# Mutating a minibinder against a Phycisphaerae helix-turn-helix domain protein

The target is a helix-turn-helix domain protein from Phycisphaerae.

Target sequence: MQSETRLPESLSNSSDLRVWPARPAAFGELLTPIEAAQYLRLDEIDAHTPASAVRTLNYWRDKRQLKATKFARRVWYRRAELDRFMELKTEQ

Starting binder sequence: SRVTAEELEEILKIVDNAVMVNRRLKDGTFRSIVLAFKDGKAFVYELIQTKDEVLEIRRKNSNVKTVFVEDEEEFEEIEEFFRKLEAELQ

In silico complex, binder last:
């Protein structure tokens, strides 16, 4: 995404991922799309690759059900927003 | 808070996670702003550091996401956003 230099692999937004990376031992407060997918446990659904899970996040954004945080020309998810999203999806 | 790279490394040992955003200056050093989280609170740190110091922090700290930004205005917007989160998560 940065035009002058390649992003370091640690900063990549999953453009090359075909296999799930190791699940973080602890999730942070600002998550990448892959980390957000893992936080929501989309990596545990047999039909999901990393790419398909990120598309599912985008689908929820398009439906205005999940909010992303954008900075540094990247998409991020706040952990609190993912928690709120999960709570809204939880039946009373 | 303004810190040295050595002070930042000590801070990063005790925080839960962080995001470090870096912009290269004309002299080849980097202006860095760090949003760190500890126990649900947010803290902002600022420093000027060398490229080698940026890369060493990234290498040594798996709980830190490292981001590079080229545009000064974009960096200033990120700085404002990080300050807002610091204030929000007291």

Every structure and binding outcome here is a computed prediction, with no experimental measurement behind it.

## Strand 4 and the start of helix 3

V67A/E74D is likely a large setback relative to the starting design, our first parent. In the parent, V67 on binder strand 4 rests against target R74 and W76. E74, on binder helix 3, touches target A72, hydrogen-bonds to the backbone of A72 and R73, and forms a salt bridge with R73. The variant cannot be placed reliably on the target, so its contacts are unknown. Alanine offers less hydrophobic surface and aspartate has a shorter reach, but either change, or both, could be responsible. Neither is kept.

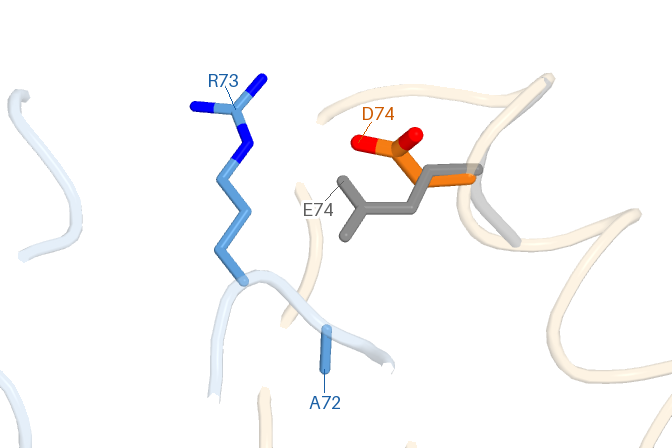
E74D near target A72 and R73, with the variant laid onto the parent's pose, the old side chain in gray, the new one in orange and target residues in blue. Dashes in these pictures mark polar contacts in a single prediction; some don't hold up in repeat predictions, and the text doesn't count them.

The F68L variant is predicted to bind about as well as the parent. Side chains alternate sides along a strand, so a position next to a contact residue need not face the target. Here on strand 4, neither phenylalanine nor leucine makes a lasting contact, and the parent stays as it is.

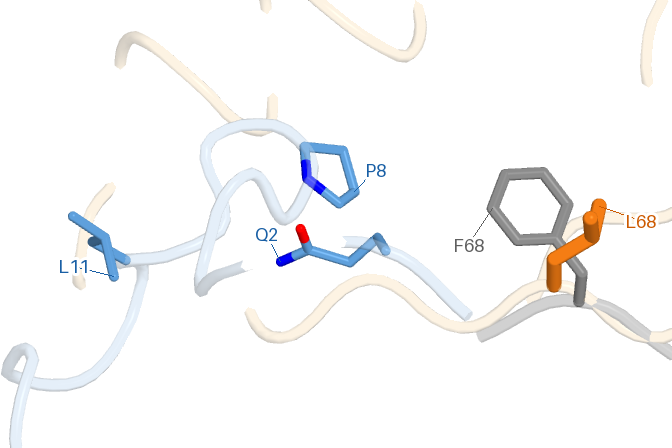
F68L, shown with target Q2, P8 and L11.

## The sheet facing target L30 and W76

For V19M, the binding outlook is likely negative. V19, on binder strand 1, lies against target L30 and F71. Methionine keeps those contacts and reaches W76 as well, but the binder shifts: its F37 leaves target L30, and its E74 loses the salt bridge to target R73. The longer side chain seems to gain a local contact at the expense of the wider fit, so valine stays.

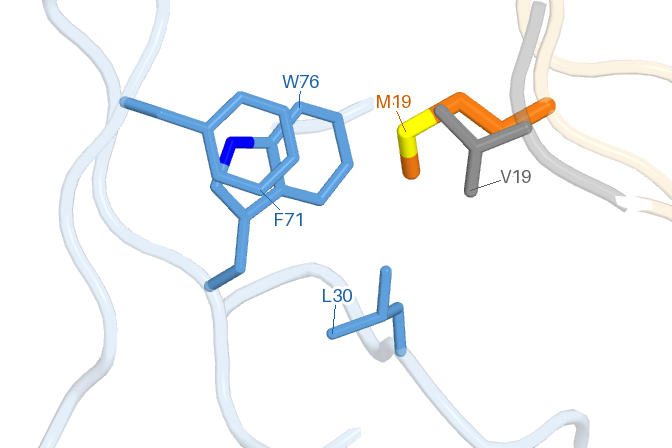
V19M beside target L30, F71 and W76.

As a result of V67F, predicted affinity falls. Valine touches both target R74 and W76, whereas phenylalanine touches only W76. The binder moves, and its V69 comes away from target A72. An aromatic ring might look like a natural partner for tryptophan, but this spot appears better suited to a compact, branched side chain. The mutation is dropped.

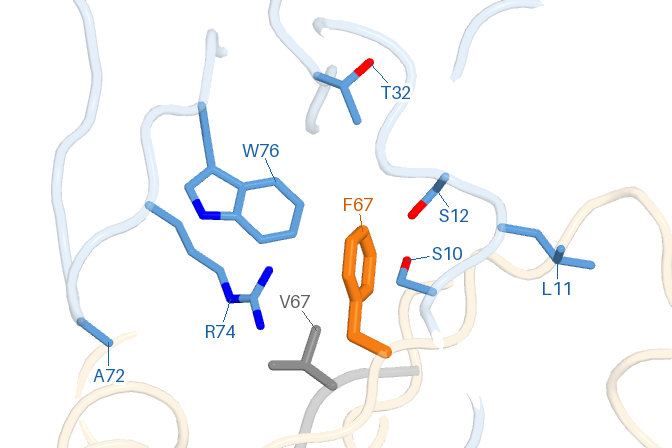
V67F among target residues including T32, A72, R74 and W76.

## Helix 3 across target F71 and R73

E74S/F82R is likely a setback. Both mutations lie on binder helix 3. Serine still touches target A72 but loses the glutamate's backbone hydrogen bonds and its salt bridge to R73. Arginine gives up the contact that F82 makes with target F71 and finds no stable replacement.

The binder settles differently, with its V21 on target A72, its L35 on target F71 and its D71 against target R73, while its I78 leaves A72. These new contacts apparently do not make up for the losses. Since a charge pair and an aromatic contact disappear together, the cost cannot be assigned to one mutation. The parent is unchanged.

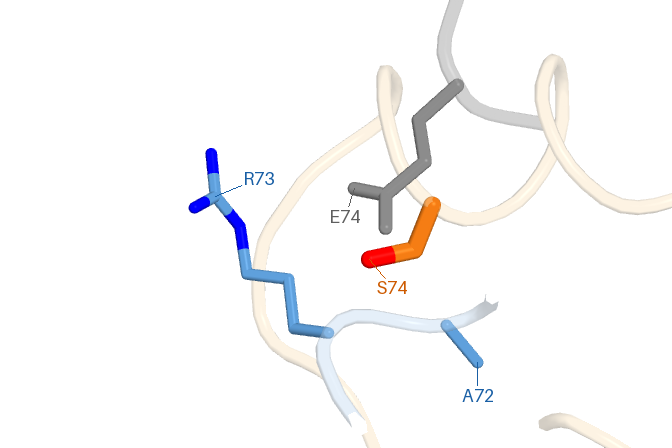
E74S next to target A72 and R73.

The Q49W/I78A variant is predicted to bind the target better. Position 49, on binder strand 3, has no persistent target contact as glutamine or as tryptophan. On helix 3, I78 touches target F71 and A72, and the smaller alanine keeps only F71. The pose adjusts, bringing binder F81 onto target L30 and costing binder E74 its hydrogen bond to the R73 backbone.

One reading is that less bulk at position 78 lets the helix sit more comfortably over the target. However, neither mutation is tested alone, and W49 could act indirectly through the binder's fold. Both are carried forward in the new parent.

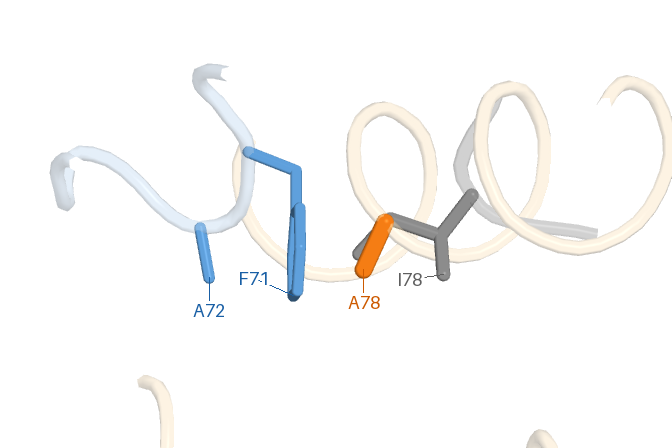
I78A beside target F71 and A72.

For E74K/F81W, the binding outlook is likely very negative. In the new parent, E74 leans on target R73 and pairs with its charge, while F81 lies against target L30, T69 and F71. No dependable pose emerges for the variant. Lysine would bring a positive charge up to an arginine, and tryptophan may be too large for the space phenylalanine fills. Either could explain the result, and both are discarded.

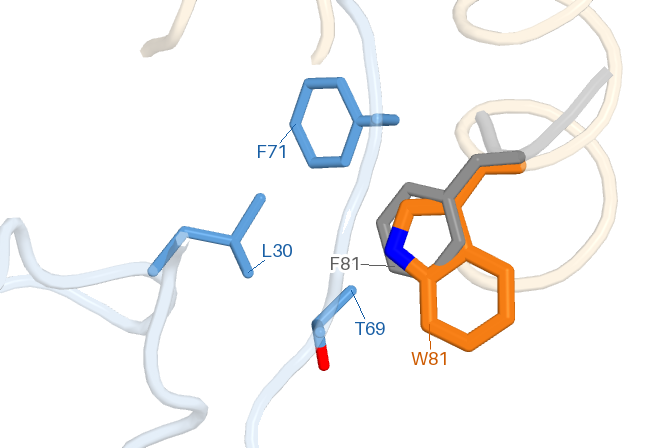
F81W with target L30, T69 and F71.

As a result of E74M/A78L, predicted affinity drops sharply. The parent's E74 forms a salt bridge with target R73, and its A78 touches target F71, but the variant has no trustworthy pose to compare. Methionine cannot supply the negative charge, and leucine returns bulk to a position that has just been trimmed. The result fits a preference for an acid at 74, a small residue at 78, or both. The parent stands.

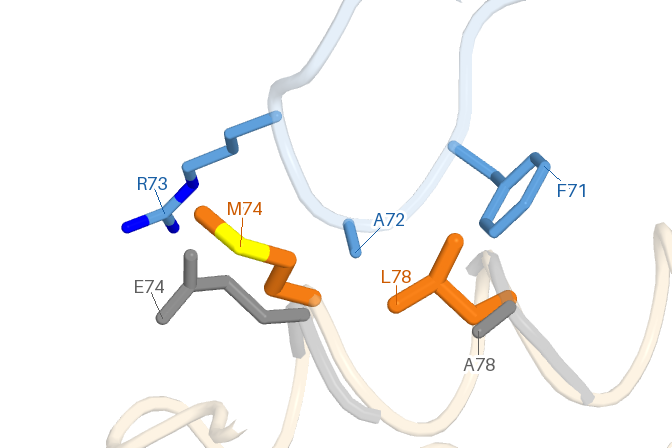
E74M and A78L near target F71, A72 and R73, with the variant laid onto the parent's pose.

## Helix 2, strand 1 and the acids near target R73

K51M is likely a wash. This position on binder helix 2 makes no sustained contact with the target before or after the mutation. Exchanging a charge for a hydrophobic side chain probably matters little without a partner across the interface, and K51 is retained.

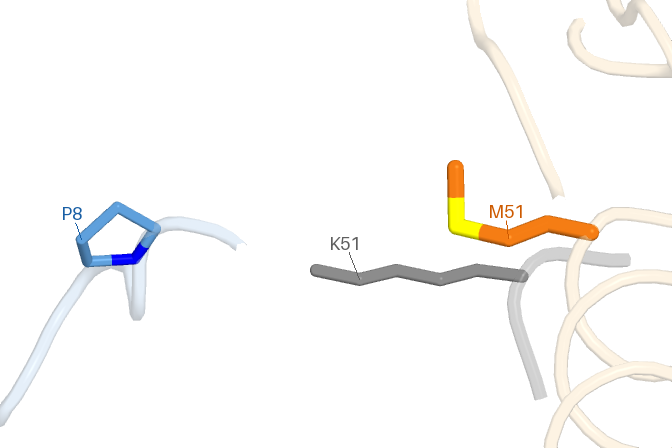
K51M, shown with target P8.

The D71A/E73A variant is predicted to bind far worse. In the parent, D71 in the loop before helix 3 and E73 on the helix itself each form a salt bridge with target R73. With alanine at both positions, the complex is too uncertain to read. Binder E74 is still present, which suggests that it is not enough alone and that a cluster of acids suits this arginine. The separate contributions of D71 and E73 are unresolved, and both stay.

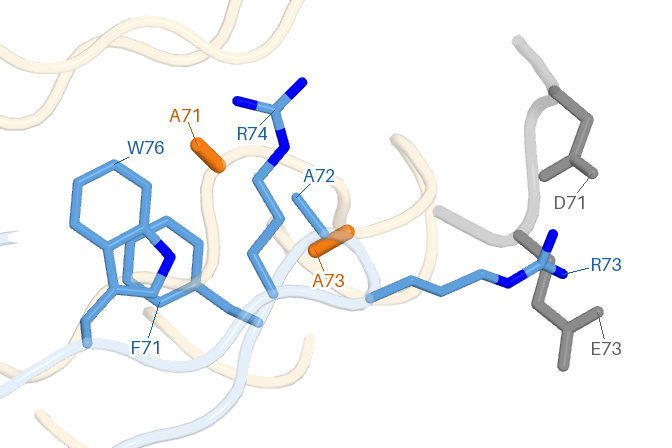
D71A and E73A near target F71, A72, R73, R74 and W76, with the variant laid onto the parent's pose.

For N17S, the binding outlook is likely neutral. N17, on binder strand 1, rests on target G28 and hydrogen-bonds to the backbone of E29. The shorter serine only grazes these residues. Losing that bond has little apparent cost, perhaps because water can satisfy an exposed backbone group about as well. The parent keeps N17.

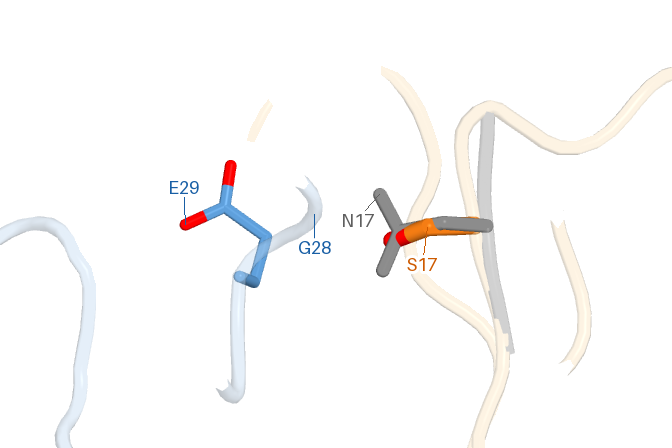
N17S beside target G28 and E29.

As a result of E74D, predicted affinity rises, and this variant becomes the parent. Aspartate, like glutamate, lies against target R73 and forms a salt bridge with it, so the contacts alone do not explain the gain. A shorter acid has less flexibility to give up on binding, which may help.

The same mutation fares badly alongside V67A in the first variant. That casts suspicion on V67A, although the parent has since acquired Q49W/I78A, and the best length at position 74 may depend on that background. A poor double mutant does not rule out each of its parts.

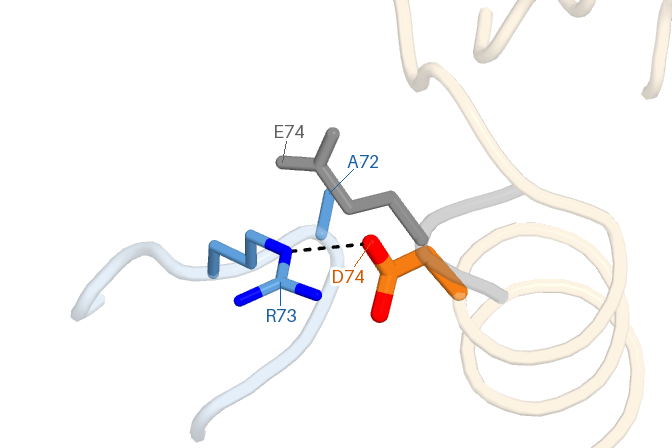
E74D next to target A72 and R73.

## The outer surface and the flanks of helix 3

R2N is likely a wash. Position 2 sits in the loop at the binder's N-terminus, and neither residue engages the target consistently. Elsewhere, binder V19 picks up a contact with target W76, with no evident benefit. The mutation is not adopted.

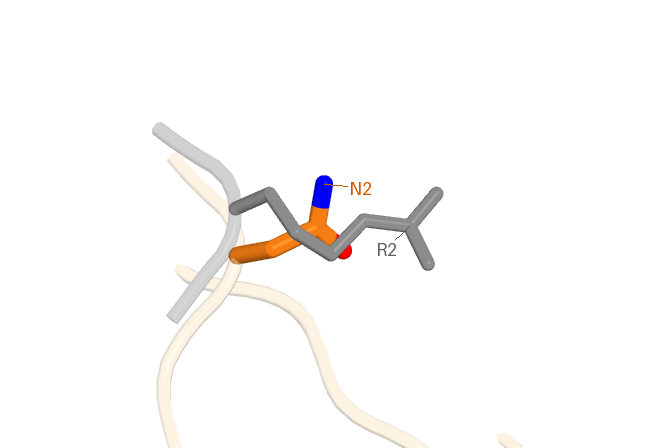
R2N, with no target residue close enough to be drawn.

The R23K/L55E variant is predicted to bind much as the parent does. Position 23 on binder strand 1 keeps its positive charge and position 55 on helix 2 gains a negative one, but neither holds a target contact in either form. Binder V19 again reaches target W76, suggesting that this contact comes and goes with little consequence. The parent is retained.

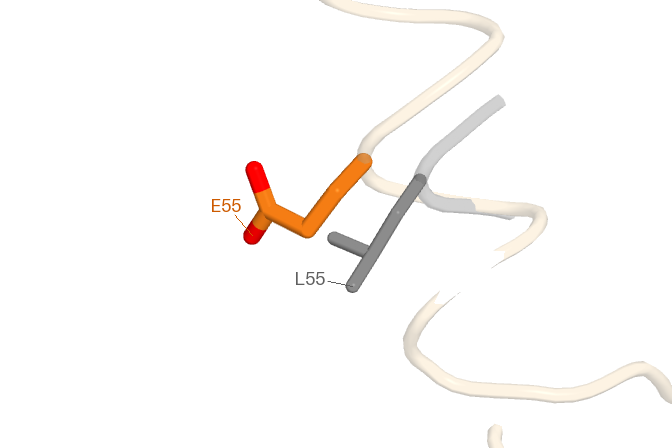
L55E, with no target residue near enough to show.

For D71S/F81L, the binding outlook is likely very negative. The parent's D71 pairs with target R73, and its F81 spans target L30, T69 and F71. The variant yields no convincing bound arrangement. Serine removes a charge, while leucine stays hydrophobic but lacks the broad, flat ring. Both positions figure in earlier large losses, always with a second mutation, so each looks sensitive without being singled out. Neither change is kept.

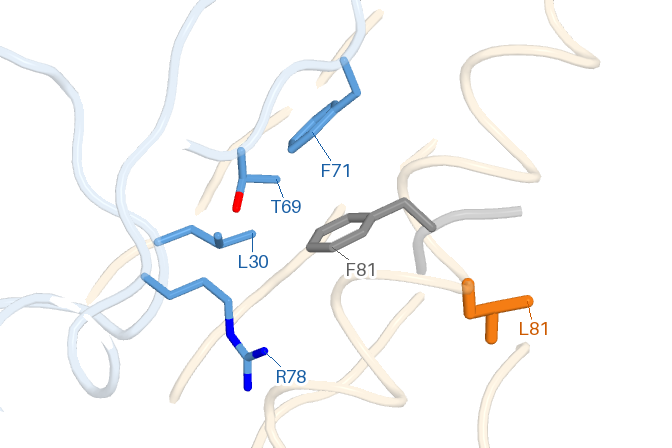
F81L near target L30, T69, F71 and R78, with the variant laid onto the parent's pose.

As a result of D39N/N61F, predicted affinity is essentially unchanged. Both positions are in binder loops and stay out of regular contact with the target. Removing a charge and adding a ring there apparently offers the interface nothing, so the parent remains.

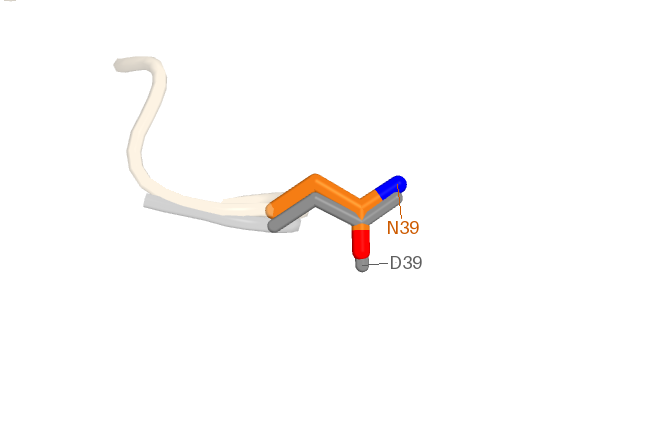
D39N, with no target residue within drawing range.

## What the target wants

The best design overall carries Q49W/I78A/E74D. It has a confidently modelled interface and is predicted to bind far better than the starting design.

Final binder sequence: SRVTAEELEEILKIVDNAVMVNRRLKDGTFRSIVLAFKDGKAFVYELIWTKDEVLEIRRKNSNVKTVFVEDEEDFEEAEEFFRKLEAELQ

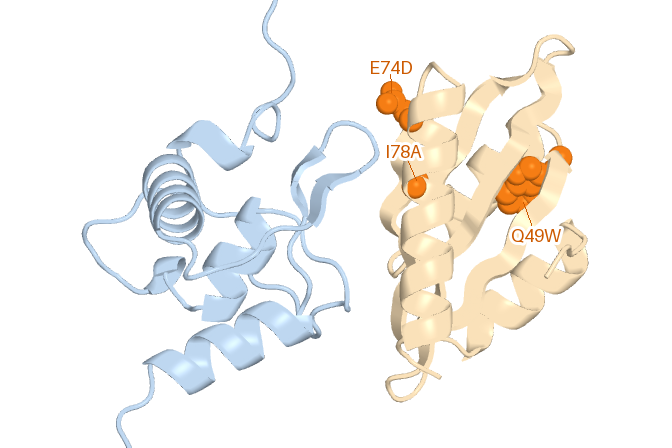
The whole final complex, with the target in pale blue, the binder in pale orange and side chains that differ from the start as orange spheres.

The predictions favor a closely fitted hydrophobic surface over target L30, F71 and W76. On helix 3, that means phenylalanine at binder positions 81 and 82 and a small residue at 78, though the evidence for each comes from paired mutations, and A78 arrives together with W49. On the sheet, compact valines are preferred at binder positions 19 and 67. Binder V21, F37 and V69 add packing against target F71, L30 and A72, respectively.

The predictions also favor negative charge around target R73. Binder D71 and D74 provide the salt bridges in the final model, with aspartate preferred to glutamate at 74 in this background. Binder K65 pairs with target E35 and hydrogen-bonds to the L30 backbone, and binder E88 pairs with target R78, but no variant tests either residue.

The changes to avoid, on these predictions, are removing or reversing the charges facing target R73, enlarging binder positions 19, 67 or 78, and replacing the phenylalanines on target F71. Binder position 17 tolerates serine, and variants confined to positions away from the target make little predicted difference.